# Swapping residues in a nanobody against a DUF503 protein

The target was a DUF503 domain-containing protein from Eisenbacteria bacterium.

Target sequence: MFVGIVRIELHVPGASSLKDKRSVVRSLKDRIRERCSAAVAEVDHQDLWQRCALGVVVVSGTSHHIDELLQSVRQQVYSTPGAELLDWQEQRA

Starting nanobody, numbered sequentially along the chain: QVQLVESGGGLVQAGDSLRLSCAASGRTLSLIAMAWFRQAPGKEREFVAAILTIPGKTYYADSVRGRFTISKDNAKNTVNLRMNSLKSEDTAIYYCAAPRSLRLSLIGRPSLYSYWGQGTQVTVSS

All structures and changes in binding described here came from computation, not from experiment.

## Step 1: P55R and L104G

In the nanobody's CDR2, P55 rested on target Y78, while L104 in CDR3 packed against target L86 and made backbone hydrogen bonds to L86 and D87. Predicted affinity fell sharply, and the complex could not be modelled reliably. Glycine may have loosened the backbone pairing, though P55R could also have contributed.

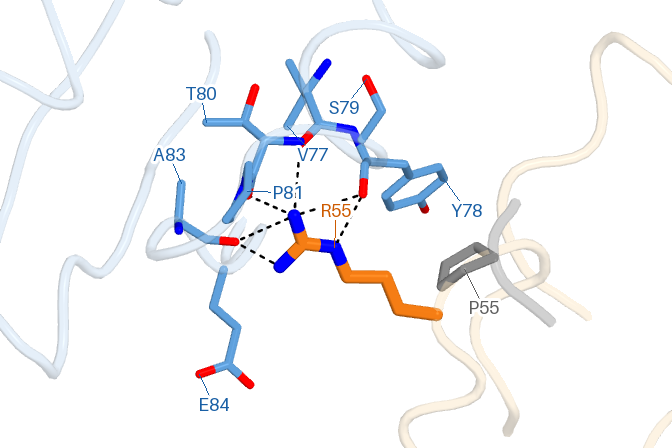
P55R near target Y78, with the old side chain gray, the new one orange and target residues blue. Here and below, any dashes link polar atoms that lie close in one sampled model; the description keeps to bonds found in a majority of the models.

## Step 2: S101N

S101 in CDR3 lay against target Q89 and hydrogen-bonded to the backbone of E90. With asparagine, predicted affinity rose, making this the template. N101 kept both contacts, so its longer amide perhaps just fitted this strand better.

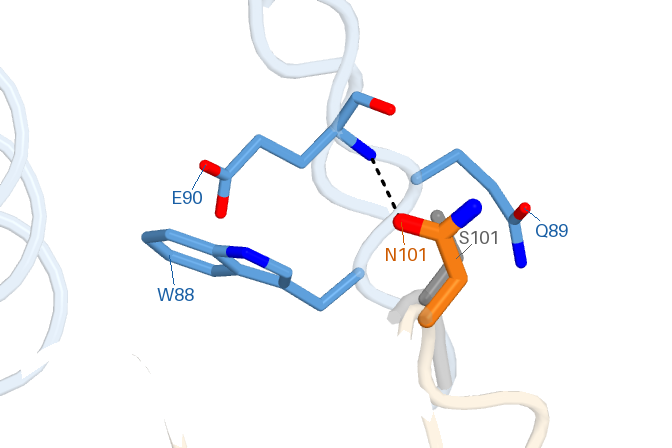
S101N beside target W88, Q89 and E90.

## Step 3: P55V

Valine replaced the proline on target Y78, and predicted affinity fell. V55 still touched the ring, so the contacts left the loss unexplained.

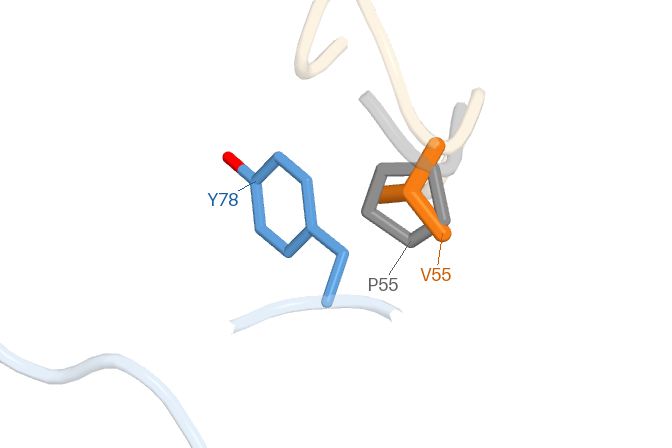
P55V beside target Y78.

## Step 4: R27Y and L29F

In CDR1, R27 formed a salt bridge with target D67 while sitting near the like-charged R92, and L29's backbone hydrogen-bonded to target R74. Predicted affinity dropped steeply, with no trustworthy placement of the nanobody. Lost charge pairing or added aromatic bulk could have been responsible.

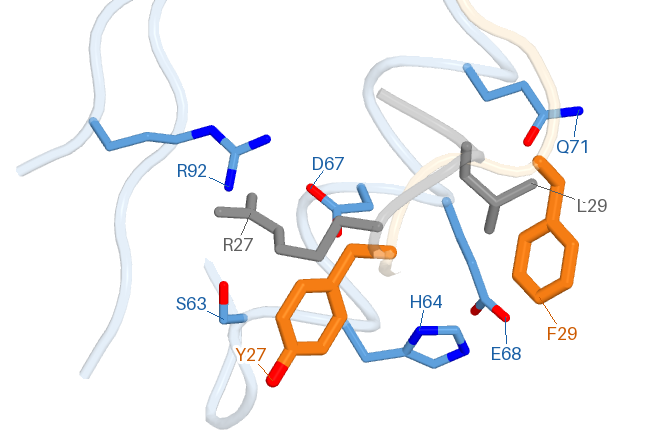
R27Y and L29F near target D67, E68 and R92.

## Step 5: L29P and L102R

L29 had its backbone bond to target R74. L102 in CDR3 touched target L85 and made backbone bonds to W88 and Q89. A large fall in predicted affinity followed, and the binding mode became uncertain. Proline may have distorted CDR1, or arginine may have suited the hydrophobic L85 poorly.

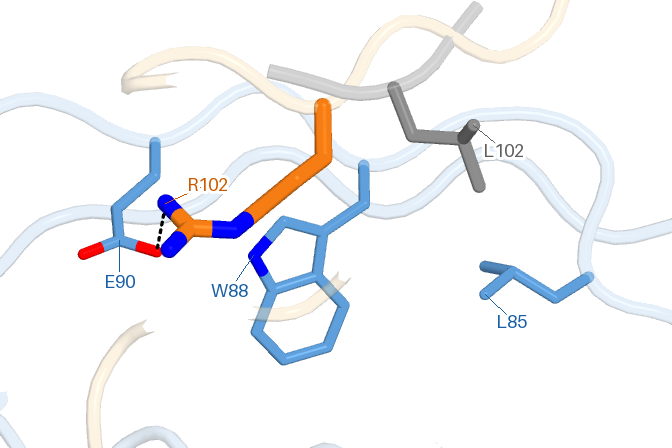
L102R near target L85, W88 and E90.

## Step 6: I32V, P55S and R109D

I32 in CDR1 packed against target R74 and W88, P55 lay on Y78, and R109 in CDR3 had no lasting contact. Predicted affinity fell. V32 and S55 kept the same partners, and nanobody I54 gained contact with R74. The charge reversal at 109 might have acted indirectly, but it was never tested alone.

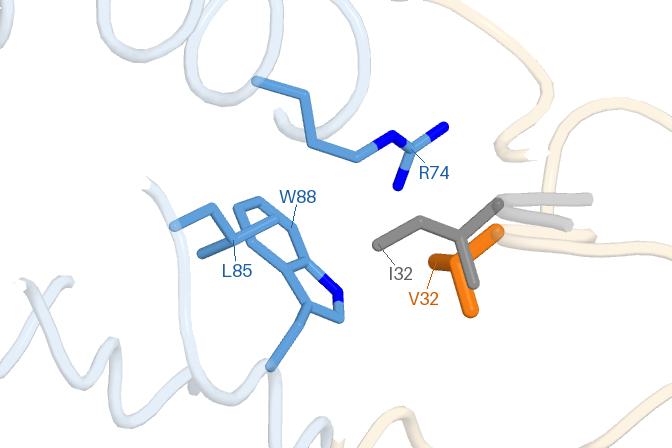
I32V beside target R74, L85 and W88.

## Step 7: S30T, P55S and S105A

S30 in CDR1 only grazed target D67 and R74, P55 sat on Y78, and S105 in CDR3 made no consistent contact. Together the swaps raised predicted affinity and became the template. Both T30 and nanobody L29 now packed against D67, S55 stayed on Y78, and A105 remained uninvolved. Threonine's extra methyl plausibly improved the fit against the helix, although credit belonged to the whole set.

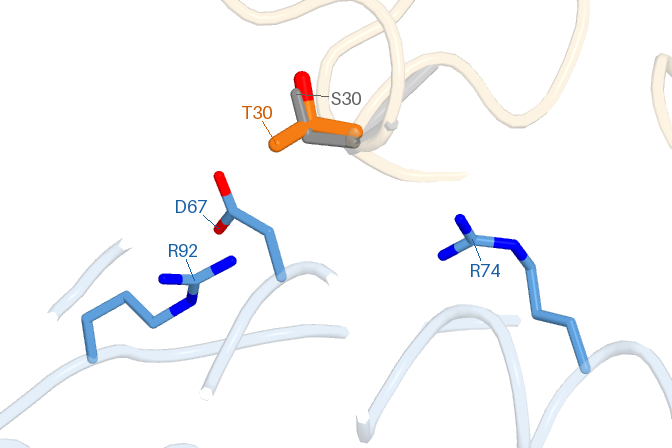
S30T near target D67, R74 and R92.

## Step 8: L102R and R103Q

L102 made backbone bonds to target W88 and Q89, and its CDR3 neighbor R103 packed and formed a salt bridge with D87. Predicted affinity fell heavily, leaving no dependable model of the complex. Glutamine could not supply the charge pair, and arginine at 102 may have disturbed the backbone pairing.

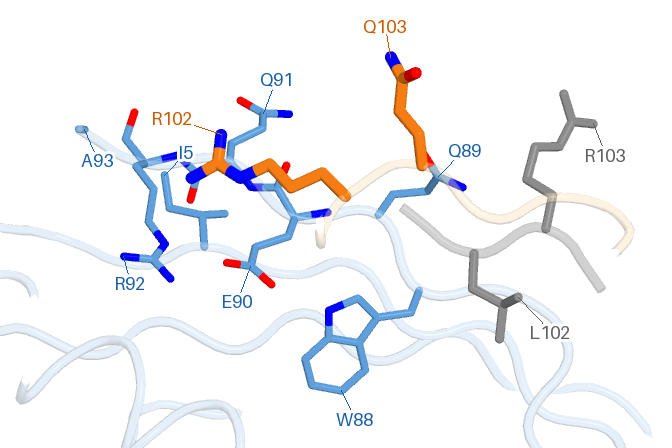
L102R and R103Q laid onto the template's pose, near target W88, Q89 and E90.

## Step 9: I32V and G56D

I32 lay against target R74 and W88, whereas G56 in CDR2 had no steady partner. Predicted affinity rose, and both swaps entered the template. V32 kept its contacts, and D56 made no lasting ones. Target R74 gained hydrogen bonds from nanobody T53 and the L31 backbone, while losing the one from L29. That rearrangement may explain the gain, but I32V had also been in the losing step 6, so it could not be credited alone.

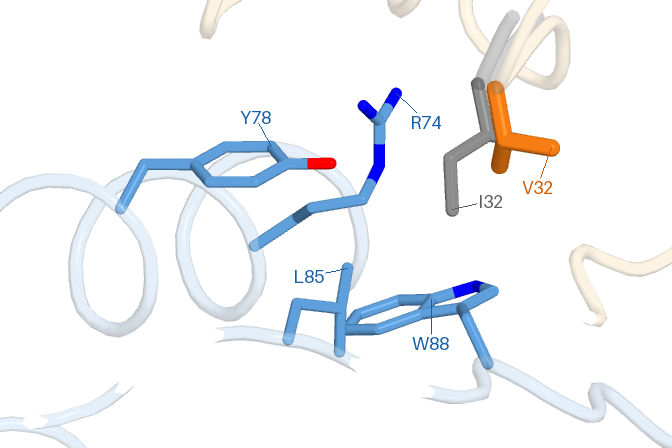
I32V among target R74, Y78, L85 and W88.

## Step 10: T30F

T30 packed against target D67. Phenylalanine there sent predicted affinity far down. F30 merely brushed D67 and E90, suggesting that a large ring could not settle where threonine had in this acidic area.

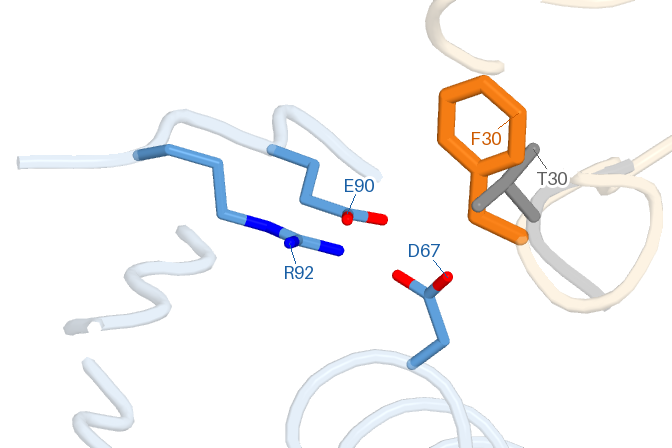
T30F near target D67, E90 and R92.

## Step 11: L52M and R103T

L52 in CDR2 lightly touched target Y78, and R103 held the salt bridge to D87. Predicted affinity fell a long way. M52 remained marginal, and T103 hydrogen-bonded to D87 and Q89. Target R74 traded its bonds with nanobody L31 and T53 for one with L29. Neutral bonds were probably a poor substitute for the salt bridge, though L52M was not ruled out.

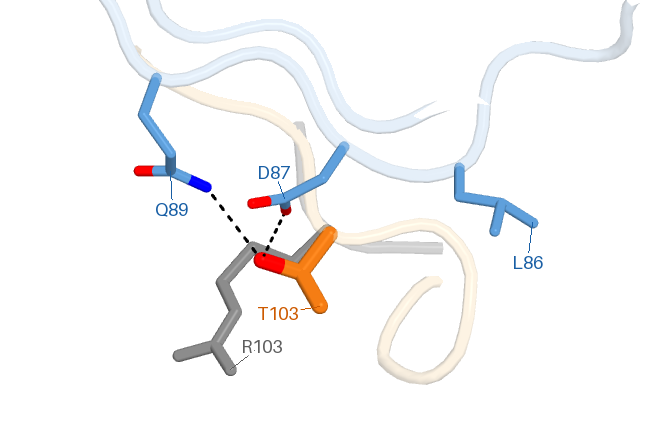
R103T beside target L86, D87 and Q89.

## Step 12: L102Y

L102 touched target L85 and paired backbones with W88. Tyrosine brought a steep fall in predicted affinity. Yet Y102 touched everything from target L85 to W88, kept the pairing and added a backbone bond to Q89. Nanobody L52 gained packing on Y78 and L29 bonded to R74, but T53 lost a bond to R74. The ring may have shifted the loops, showing that more contacts need not mean a better fit.

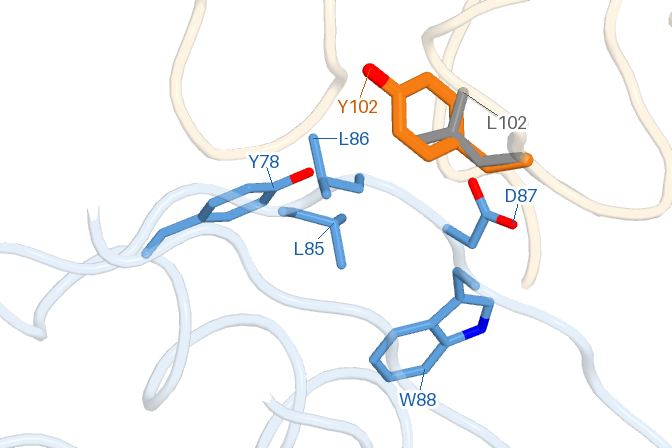
L102Y among target Y78, L85, L86, D87 and W88.

## Step 13: R27N

R27 hydrogen-bonded to target S63 and formed a salt bridge with D67, close to R92. Predicted affinity fell sharply with asparagine. N27 managed only a hydrogen bond to D67. Nanobody L31 and T53 also lost bonds to R74, while L29 gained one and L52 packed on Y78. Arginine's reach and charge apparently outweighed any repulsion from R92.

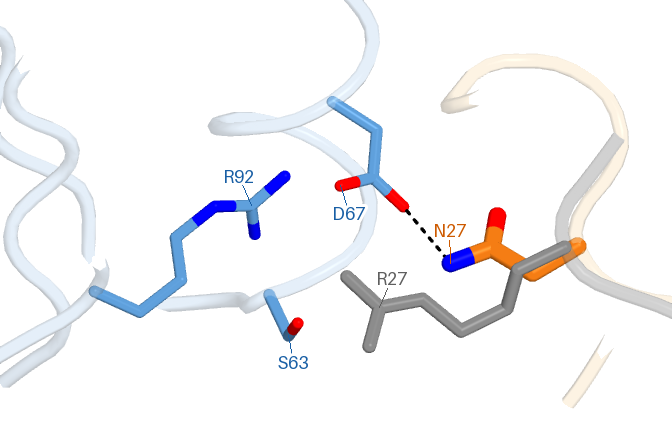
R27N near target S63, D67 and R92.

## Step 14: L29H, L31F and T53F

L29 packed against target D67 and E68, while L31's backbone and T53 in CDR2 hydrogen-bonded to R74. The fall in predicted affinity was large, and no convincing arrangement emerged. The new rings may have crowded the helix, and F53 lacked threonine's hydroxyl, but the effects could not be separated.

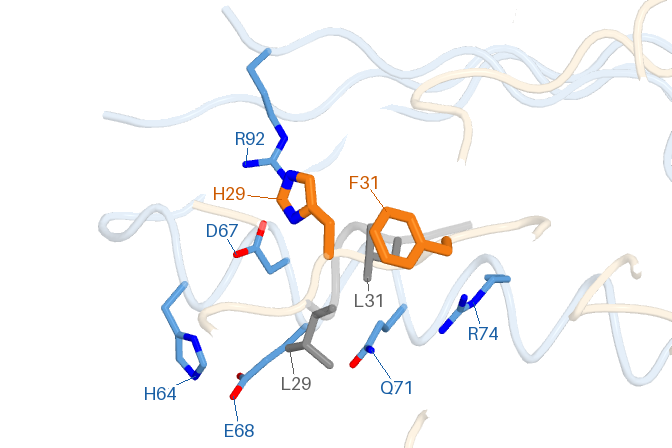
L29H and L31F near target D67, E68, Q71 and R74.

## Step 15: T53Q and K57L

T53 bonded to target R74 through both backbone and side chain, while K57 in CDR2 had no stable contact. Predicted affinity again fell far. Neither new residue engaged the target steadily, and R74's backbone partner in CDR1 switched from L31 to L29. Glutamine, although polar, was perhaps too long to stand in for threonine.

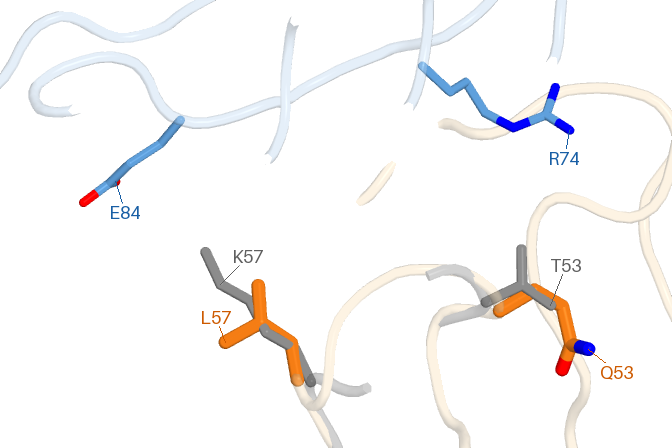
T53Q and K57L near target R74 and E84.

## Step 16: T53I

This swap changed only T53, with its hydrogen bonds to target R74. Predicted affinity dropped steeply. I53 lost those bonds and only skimmed Y78. Since isoleucine is branched like threonine, the result pointed to the hydroxyl, and perhaps small size, as what mattered.

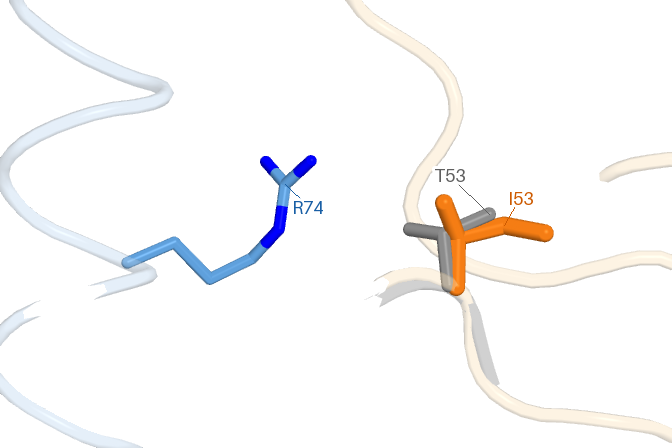
T53I near target R74.

## Step 17: R27A and L102R

R27 engaged target S63 and D67, and L102 met L85 and W88. Predicted affinity fell heavily, and the nanobody could not be placed with confidence. Losing the D67 salt bridge was a likely cause, given step 13. L102R appeared only in combinations, so its own cost stayed unknown.

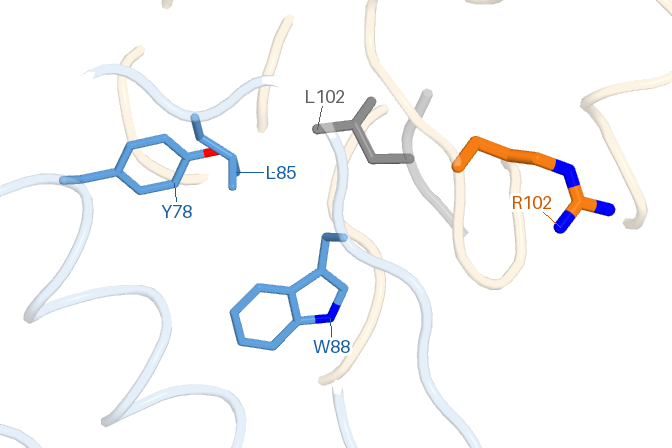
L102R laid onto the template's pose, near target Y78, L85 and W88.

## The final design and what the target wants

The best design was the template from step 9, carrying S30T, I32V, P55S, G56D, S101N and S105A. Its predicted affinity was far above that of the start, and its interface was modelled with confidence.

Final sequence: QVQLVESGGGLVQAGDSLRLSCAASGRTLTLVAMAWFRQAPGKEREFVAAILTISDKTYYADSVRGRFTISKDNAKNTVNLRMNSLKSEDTAIYYCAAPRNLRLALIGRPSLYSYWGQGTQVTVSS

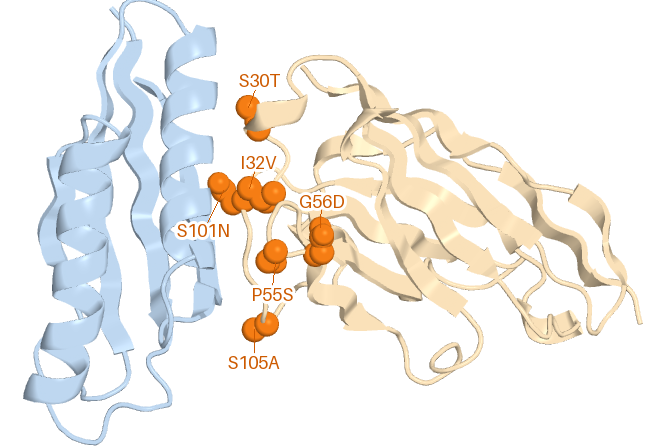
The final complex, with the target pale blue, the nanobody pale orange and side chains changed from the start as orange spheres.

Along the target's helix, the predictions favored nanobody R27 reaching S63 and D67, with L29 and a compact T30 also against D67. Target R74 was best served by the L31 backbone and a small hydroxyl side chain at 53. Nanobody V32 packed against R74 and W88, I54 spanned Q71 to Y78, and a small S55 sat on Y78.

Along the target's strand, they favored CDR3 backbone pairing through L102 and L104, with these leucines against target L85 and L86. A positive R103 matched target D87, and the amide of N101 suited Q89 and the E90 backbone.

The predictions argued against removing the charge at nanobody 27 or 103, replacing T53, or putting aromatic rings at 30 or 102. The cases for R27, T30, T53 and L102 rested on single swaps, and that for R103 only on combinations.